User: An asparagine in a target loop, met by both an arginine and a tryptophan of a nanobody, marks this site on the Uma2 family endonuclease from Longimicrobium.

Target: MATNPKNATVTLDDFIAAAEASEQRLEFVDGQIVAMSGASILHGRIAQRITSSLDRQLENSGCEILRDTLVAAGVADNKFVPDVIVFCGEPEYERLRGIEMMLNPVVLIEVLSPTTANYDHVTKWENYRRIPSLREYLLVSQDRPRVEQYTRQDSRFWRFSETEGRDSEIRIESLNATLSLARIYAGLRLGAAEQEEAPAE

Starting nanobody: QVQLVESGGALVQPGGSLRLSCAASGFTLSNALVRWYRQAPGKEREWVAGMLMNLDIKSYEDSVKGRFTISRDDARNTVYLQMNSLKPEDTAVYYCNVVLGSEYWGQGTQVTVSS

Predicted starting complex, target first:
């Protein structure tokens, strides 16, 4: 054998077995099992506020929110656990040994942490953009009031946009919904890098 | 300004059919959430059907599934509610509701199903 891949891989069956046995949430990425680290309280508060805002707006719309659910990304056998998932119409999923993995999310939202921002911008985006049903992917910052958004234009093109500032609002066109950055970030001290609160006097 | 004009309400016998219309002006419906509500005398207003226009997702309250169909005519900027196999309990004022930034309501159209 002239060369081998540097990393030994495990199978999807190995991942399913680990997911059944584990109390931690696990992701399956390019033949590797990735354990989710614990989220900060700030991360949890932002994710909850996004969920609450969308849940009110999606009432009687035919769309629903999921949390803590595996999503099949459609690249290899990759499986992820996005922070917030929205699907519309009938949920589609595959099932292996009692583990359900959603196939048809419409919107995926990640709340960025300092240690996983590159993973969310690169690895997750590479996989998520190949999901046929996906219309929007949102990346919500913890260290400043900022949301980055990919919005599908057609099968090959996505519009990237960025909205910053607590007085700003974003539109999630596919859902006929909006997120107010003022409400998402209200009363939160953002990130270790947020040192802007120099004394007014 | 947004205006919503419902039409099509009438008196019909049980088992009959009606088509309600909600015509919008002041915006295009292609990005809106369009919903139908109804209110029977002495009861609270209840959701009946909806369409998330951008994704063409249609949803229905359980008691009307299979009997009612929501549809669209983009050239006329209008949403329809086709009501088949009507029952006396479908008697109500039917309201068009549109969410696009703000929430808008029509004035309602009376549907009466009586033997």
């Amino acid at each position: 054998m002239a060369t081998n891949p540097k990393n030994a891989t495990v199978t999807l069956d190995d991942f399913i077995a680990a997911a059944e046995a584990s109390e931690q949430r696990l992701e399956f990425v390019d033949g590797q099992i990735v354990a989710m680290s614990g989220a900060s309280i700030l991360h949890g508060r932002i994710a909850q506020r996004i969920t609450s805002s969308l849940d009110r707006q999606l009432e009687n719309s035919g769309c629903e929110i999921l949390r803590d659910t595996l999503v099949a990304a459609g690249v290899a056998d990759n499986k992820f656990v996005p922070d917030v998932i929205v699907f519309c119409g009938e949920p589609e999923y595959e099932r292996l040994r009692g583990i359900e993995m959603m196939l048809n999310p419409v919107v995926l939202i990640e709340v960025l942490s300092p240690t996983t921002a590159n993973y969310d911008h690169v690895t997750k985006w590479e996989n998520y953009r190949r999901i046929p049903s996906l219309r929007e992917y949102l990346l919500v910052s913890q260290d400043r009031p900022r949301v980055e958004q990919y919005t599908r234009q057609d099968s090959r093109f996505w519009r990237f946009s960025e909205t910053e500032g607590r007085d700003s609002e974003i539109r999630i066109e596919s859902l006929n919904a909006t997120l107010s950055l003022a409400r998402i970030y209200a009363g939160l001290r953002l990130g270790a890098a947020e040192q802007e609160e120099a004394p007014a006097e | 300004q947004v205006q919503l004009v419902e039409s099509g309400g009438a008196l019909v016998q049980p088992g009959g059919s009606l088509r309600l219309s909600c015509a919008a002006s002041g915006f295009t419906l292609s990005n809106a959430l369009v919903r139908w509500y109804r209110q029977a005398p002495g009861k609270e207003r209840e959701w009946v059907a909806g369409m998330l226009m951008n994704l063409d997702i249609k949803s229905y309250e359980d008691s009307v599934k299979g009997r009612f169909t929501i549809s669209r005519d983009d050239a006329r900027n209008t949403v329809y509610l086709q009501m088949n196999s009507l029952k006396p309990e479908d008697t109500a004022v039917y309201y068009c509701n549109v969410v696009l930034g703000s929430e808008y309501w029509g004035q309602g159209t009376q549907v009466t199903v009586s033997s």

How do they fit together?

Model: Structures and binding changes alike come from a computational model that evaluates predicted interfaces, not from measurement. Numbering is sequential along each chain, without an antibody scheme.

That asparagine is the target's Asn60, contacted by the binder's Arg35 and framework Trp47. Binder CDR2 lies against target Gly62, Cys88, Arg135 and the helical stretch from Glu173 to Leu175. In CDR3, the backbone of Val99 hydrogen-bonds to target Asn176, on a strand. Each variant is compared with the best design so far, the reference.

User: What does L33R do in CDR1, where Leu33 rests against target Ser61?

Model: Predicted affinity is lower, so leucine stays. The model cannot place this variant reliably; arginine may be too long for the space.

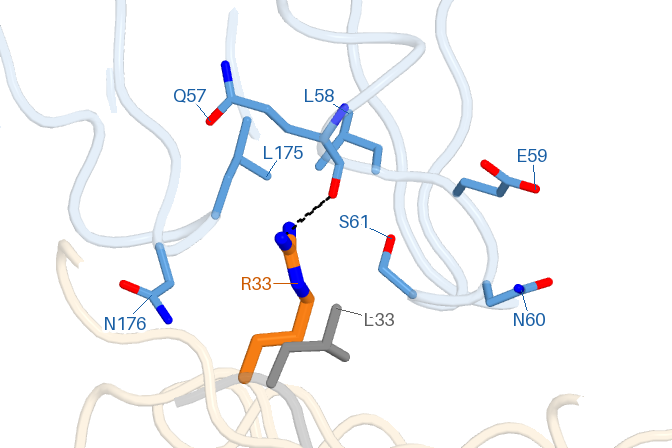
L33R is shown with the old side chain gray, the new one orange and target residues, including Ser61 and Asn176, blue. In every panel, a dashed line is a polar contact in that particular model; a bond that most other predictions lack is treated as absent in the text.

User: And L33T, replacing that same leucine beside target Ser61?

Model: It comes out ahead in the prediction and becomes the reference. Thr33 trades the Ser61 contact for a hydrogen bond to target Asn176, suggesting that a short polar side chain suits this spot.

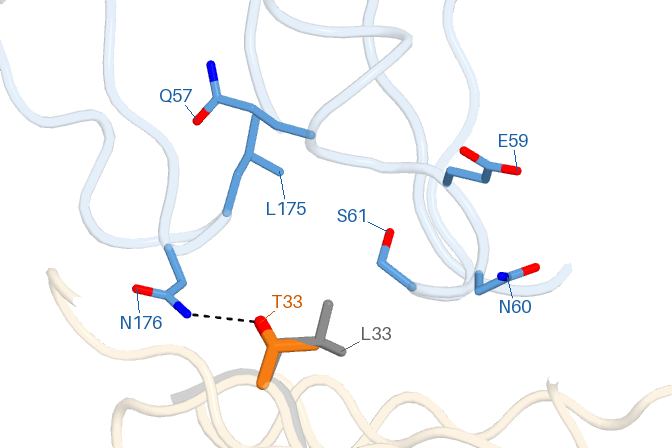
L33T is shown with target Asn60, Ser61, Leu175 and Asn176.

User: Ser59 in CDR2 only brushes target Asn60, Ser61 and Gly62. What about S59M?

Model: It scores far below the reference. No dependable binding arrangement emerges, perhaps because methionine crowds the target loop.

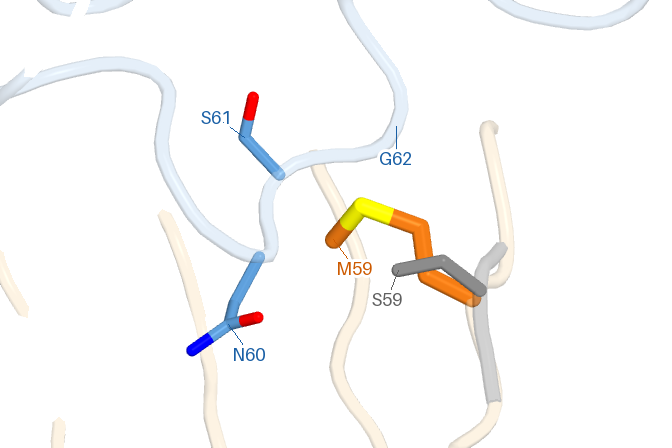
S59M is overlaid on the reference pose beside target Asn60, Ser61 and Gly62.

User: How does N31D fare in CDR1, where Asn31 grazes target Asn176?

Model: Predicted affinity is essentially unchanged, and asparagine stays. Aspartate makes the same marginal contact, probably too peripheral for its charge to matter.

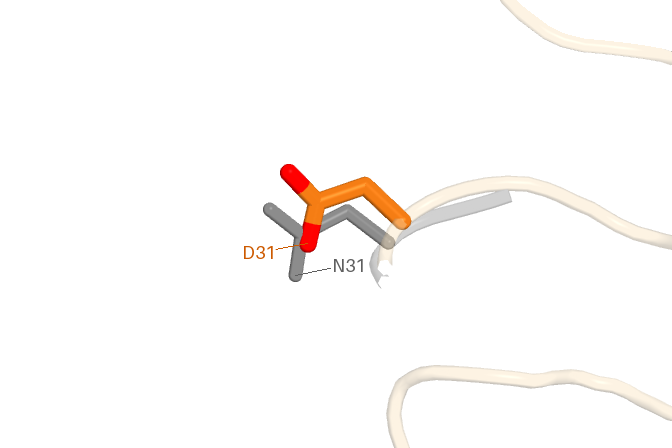
N31D is shown with no target residue close enough to draw.

User: Leu100 in CDR3 lightly touches target Arg171 and Asn176. What happens with L100S?

Model: The replacement is computed to be favorable and joins L33T in the reference. Ser100 has no persistent target contact, so the contacts do not explain the gain. Removing a poorly buried hydrophobic side chain is one possibility.

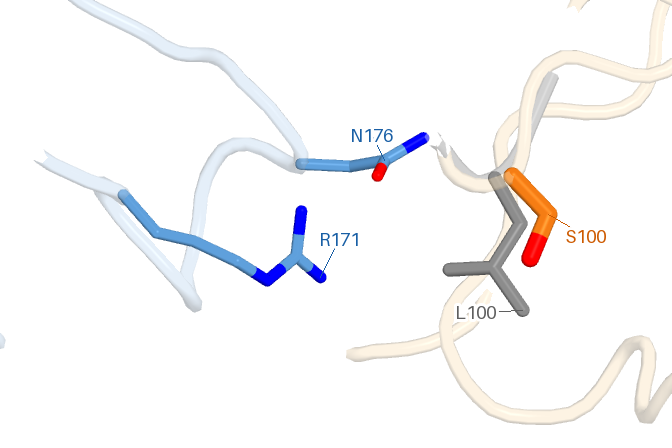
L100S is shown near target Arg171 and Asn176.

User: Binder Asn31 now skims both Arg171 and Asn176 on the target. What about N31T?

Model: It scores level with the reference and is not kept. Threonine stays just within reach of the same residues, apparently adding nothing.

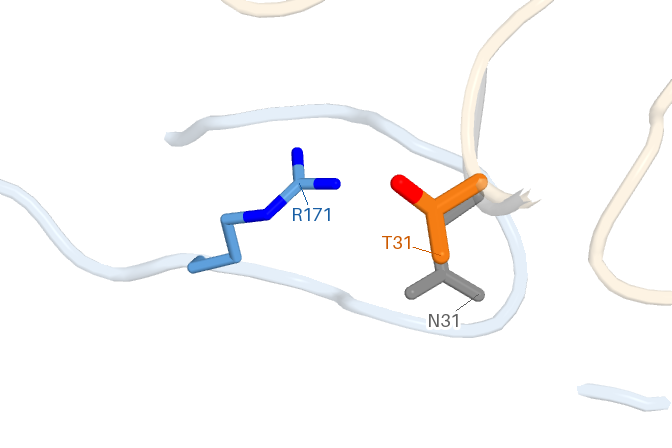
N31T is shown near target Arg171.

User: And S102T, at a CDR3 serine with no consistent target contact?

Model: The prediction hardly moves, so serine remains. Threonine does not engage the target either, which likely explains the indifference.

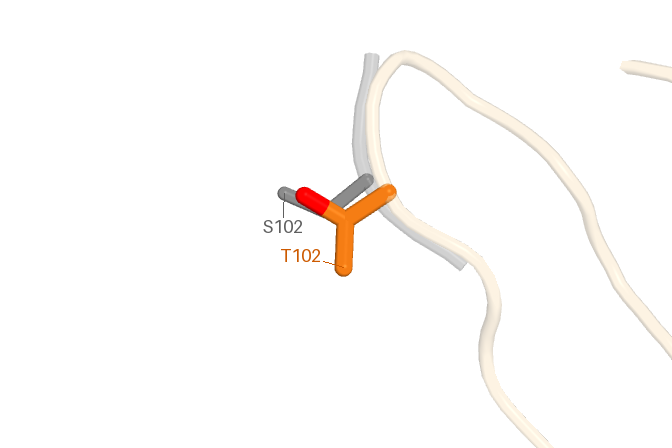
S102T appears without target residues, none being near enough.

User: Ile57 in CDR2 lies against the target's loop residues Gly62 and Gly89 and strand residue Cys88. What does I57L do?

Model: It comes out about even in the prediction, and isoleucine stays. Leucine keeps the Gly62 and Cys88 contacts but loses Gly89. Either hydrophobic shape seems able to cover this patch.

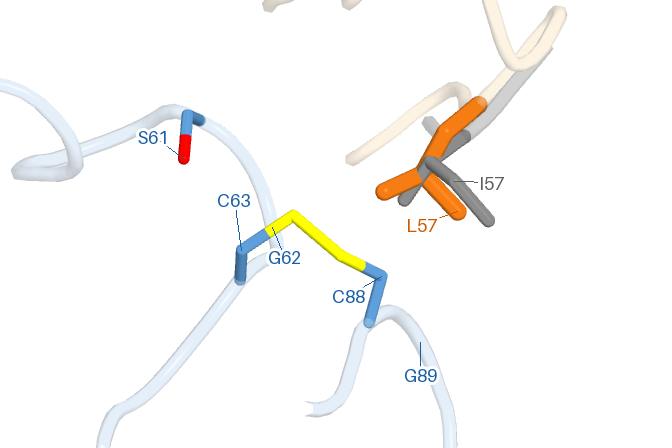
I57L is shown with target Gly62, Cys63, Cys88 and Gly89.

User: Ala32 in CDR1 makes glancing contact with target Asn176. How about A32Q?

Model: This variant is less likely to bind, by the model. Gln32 still only grazes Asn176. Binder Thr33 gains contact with target Ser61, but binder Val99 loses its backbone hydrogen bond to Asn176. The added bulk may shift the neighboring loops.

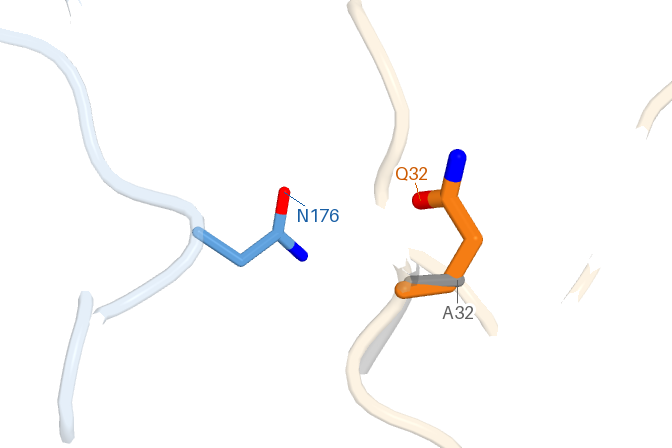
A32Q is shown beside target Asn176.

User: And A32V, at the same alanine near target Asn176?

Model: Predicted affinity is much lower, so alanine stays. The model finds no convincing placement. Together with glutamine, this suggests that the position has little room, especially for branching near the backbone.

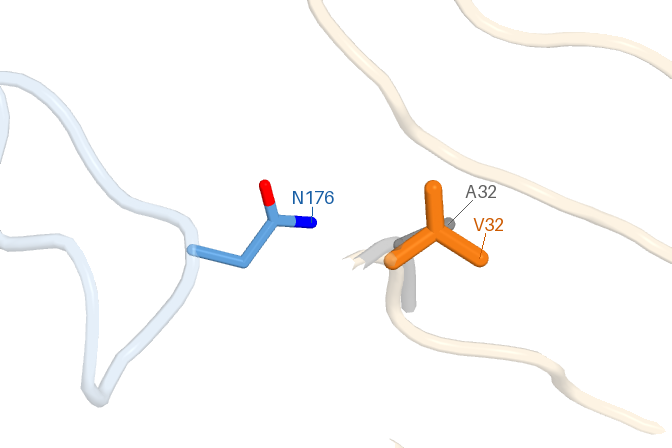
A32V is shown beside target Asn176.

User: What does N31H do, given binder Asn31's faint contacts with target Arg171 and Asn176?

Model: It is computed to be neutral and is not adopted. Histidine brushes only Asn176, so the Arg171 contact seems to count for little.

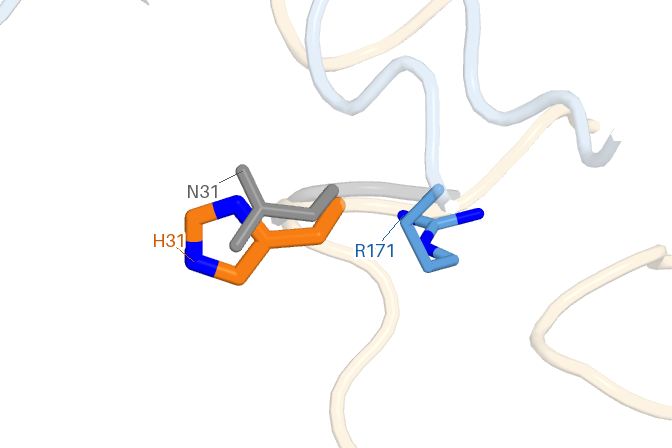
N31H is shown near target Arg171.

User: Leu55 in CDR2 nestles against target Cys88, Arg135 and Ser174. What about L55E?

Model: It comes out far behind in the prediction, with no trustworthy bound arrangement. Glutamate could in principle pair with Arg135, but leucine probably supplies nonpolar packing in a place where burying a charge is costly.

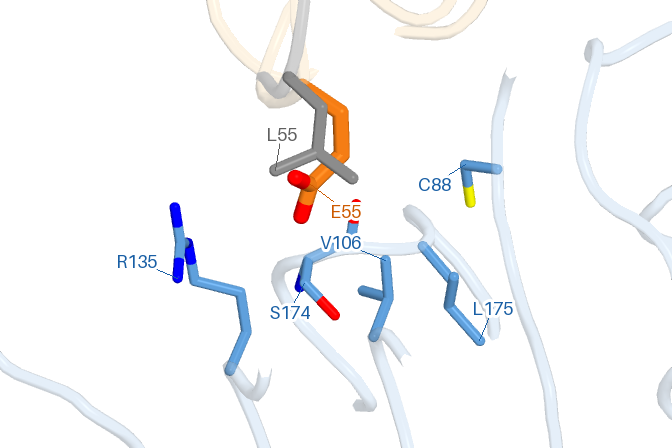
L55E is overlaid on the reference pose among target Cys88, Val106, Arg135 and Ser174.

User: Asn54 in CDR2 hydrogen-bonds to the backbone of target Glu173. How does N54D fare?

Model: The replacement is computed to be strongly unfavorable, and the binder's placement becomes uncertain. Aspartate lacks the amide hydrogens that can bond to a backbone carbonyl, and its charge may also repel Glu173.

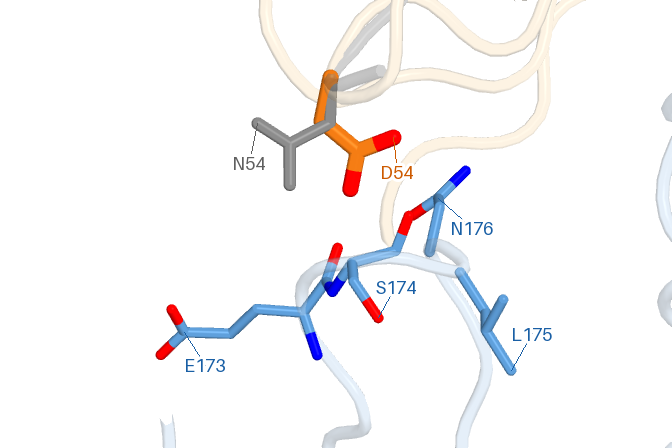
N54D is overlaid on the reference pose beside target Glu173, Ser174, Leu175 and Asn176.

User: And N54T, replacing that same partner of the target's Glu173 backbone?

Model: Predicted affinity is higher, and the reference now carries N54T alongside L33T and L100S. Thr54 bonds to the backbone of target Ser174 instead. It remains a neutral hydrogen-bond donor, and its shorter reach may fit this helical stretch better.

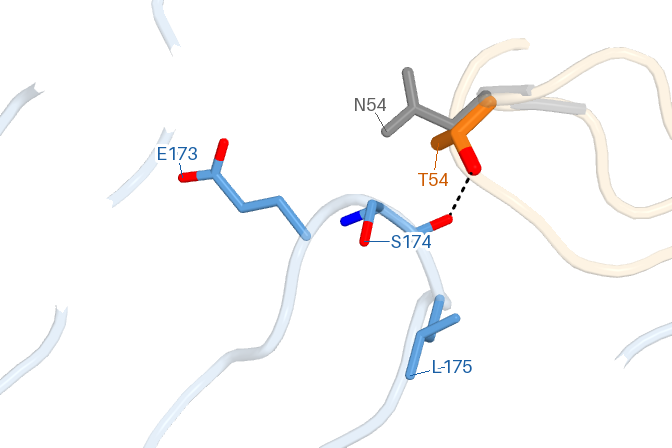
N54T is shown with target Glu173, Ser174 and Leu175.

User: In this reference, binder Asn31 still skims target Arg171 and Asn176. What does N31T do here?

Model: Again it scores about the same, and asparagine stays. The faint contacts persist, so the CDR2 replacement does not appear to make this position more influential.

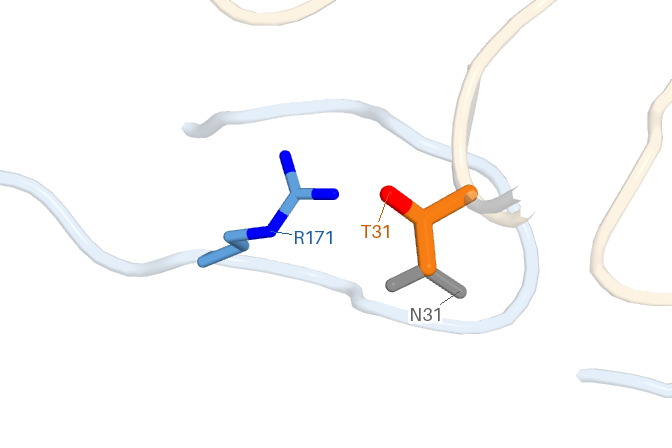
N31T is shown with target Arg171 nearby.

User: Gly50 in CDR2 just reaches target Asn60. What happens with G50N?

Model: It scores below the reference. Asn50 presses against target Asn60, the backbone of binder Asn31 bonds to target Arg171, and binder Ser59 bonds to the Asn60 backbone. However, binder Arg35 loses its hydrogen bonds to the backbone of target Gln57, Glu59 and Asn60. The new side chain probably displaces that arginine, costing more than the added contacts return.

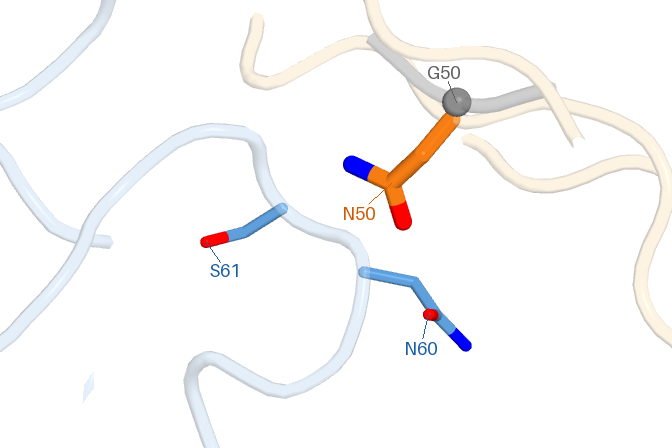
G50N is shown beside target Asn60 and Ser61.

User: Which design is best overall?

Model: The one combining L33T, N54T and L100S. It comes out far ahead of the start in the prediction, with moderate confidence in its modelled interface.

Final nanobody: QVQLVESGGALVQPGGSLRLSCAASGFTLSNATVRWYRQAPGKEREWVAGMLMTLDIKSYEDSVKGRFTISRDDARNTVYLQMNSLKPEDTAVYYCNVVSGSEYWGQGTQVTVSS

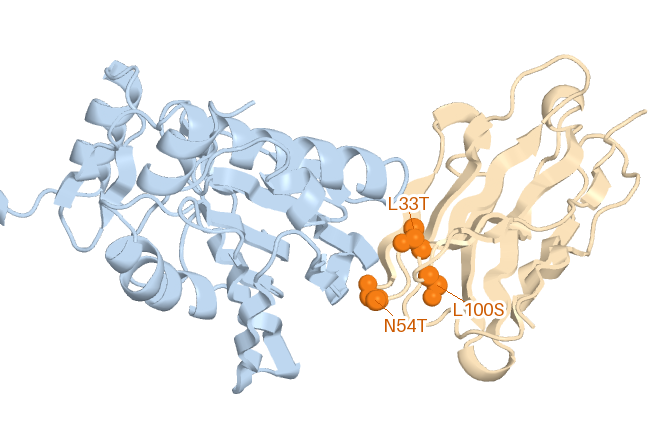
The whole final complex shows the target in pale blue, the binder in pale orange and the side chains changed from the start as orange spheres.

User: What does this target want from a binder?

Model: The predictions favor hydrogen bonds, many to the target's backbone, beside a hydrophobic patch. Binder Arg35 holds the backbone of target Gln57, Glu59 and Asn60, with binder Trp47 also against Asn60. Short, neutral hydroxyl side chains suit binder positions 33 and 54, reaching target Asn176 and the Ser174 backbone respectively, while binder Val99 bonds to Asn176 through its own backbone. Binder Leu52 covers target Leu175, Leu55 sits among target Cys88, Val106, Arg135 and Ser174, and either isoleucine or leucine serves at position 57. The roles of binder Arg35, Trp47, Leu52 and Val99 are inferred from contacts, since no variant replaces them.

Elsewhere on the binder, the model prefers serine to leucine at 100 and is indifferent to the replacements tried at 31 and 102. It disfavors arginine at 33, negative charge at 54 or 55, and added bulk at Ala32, Gly50 or Ser59, where small residues seem to leave room for their neighbors to meet the target.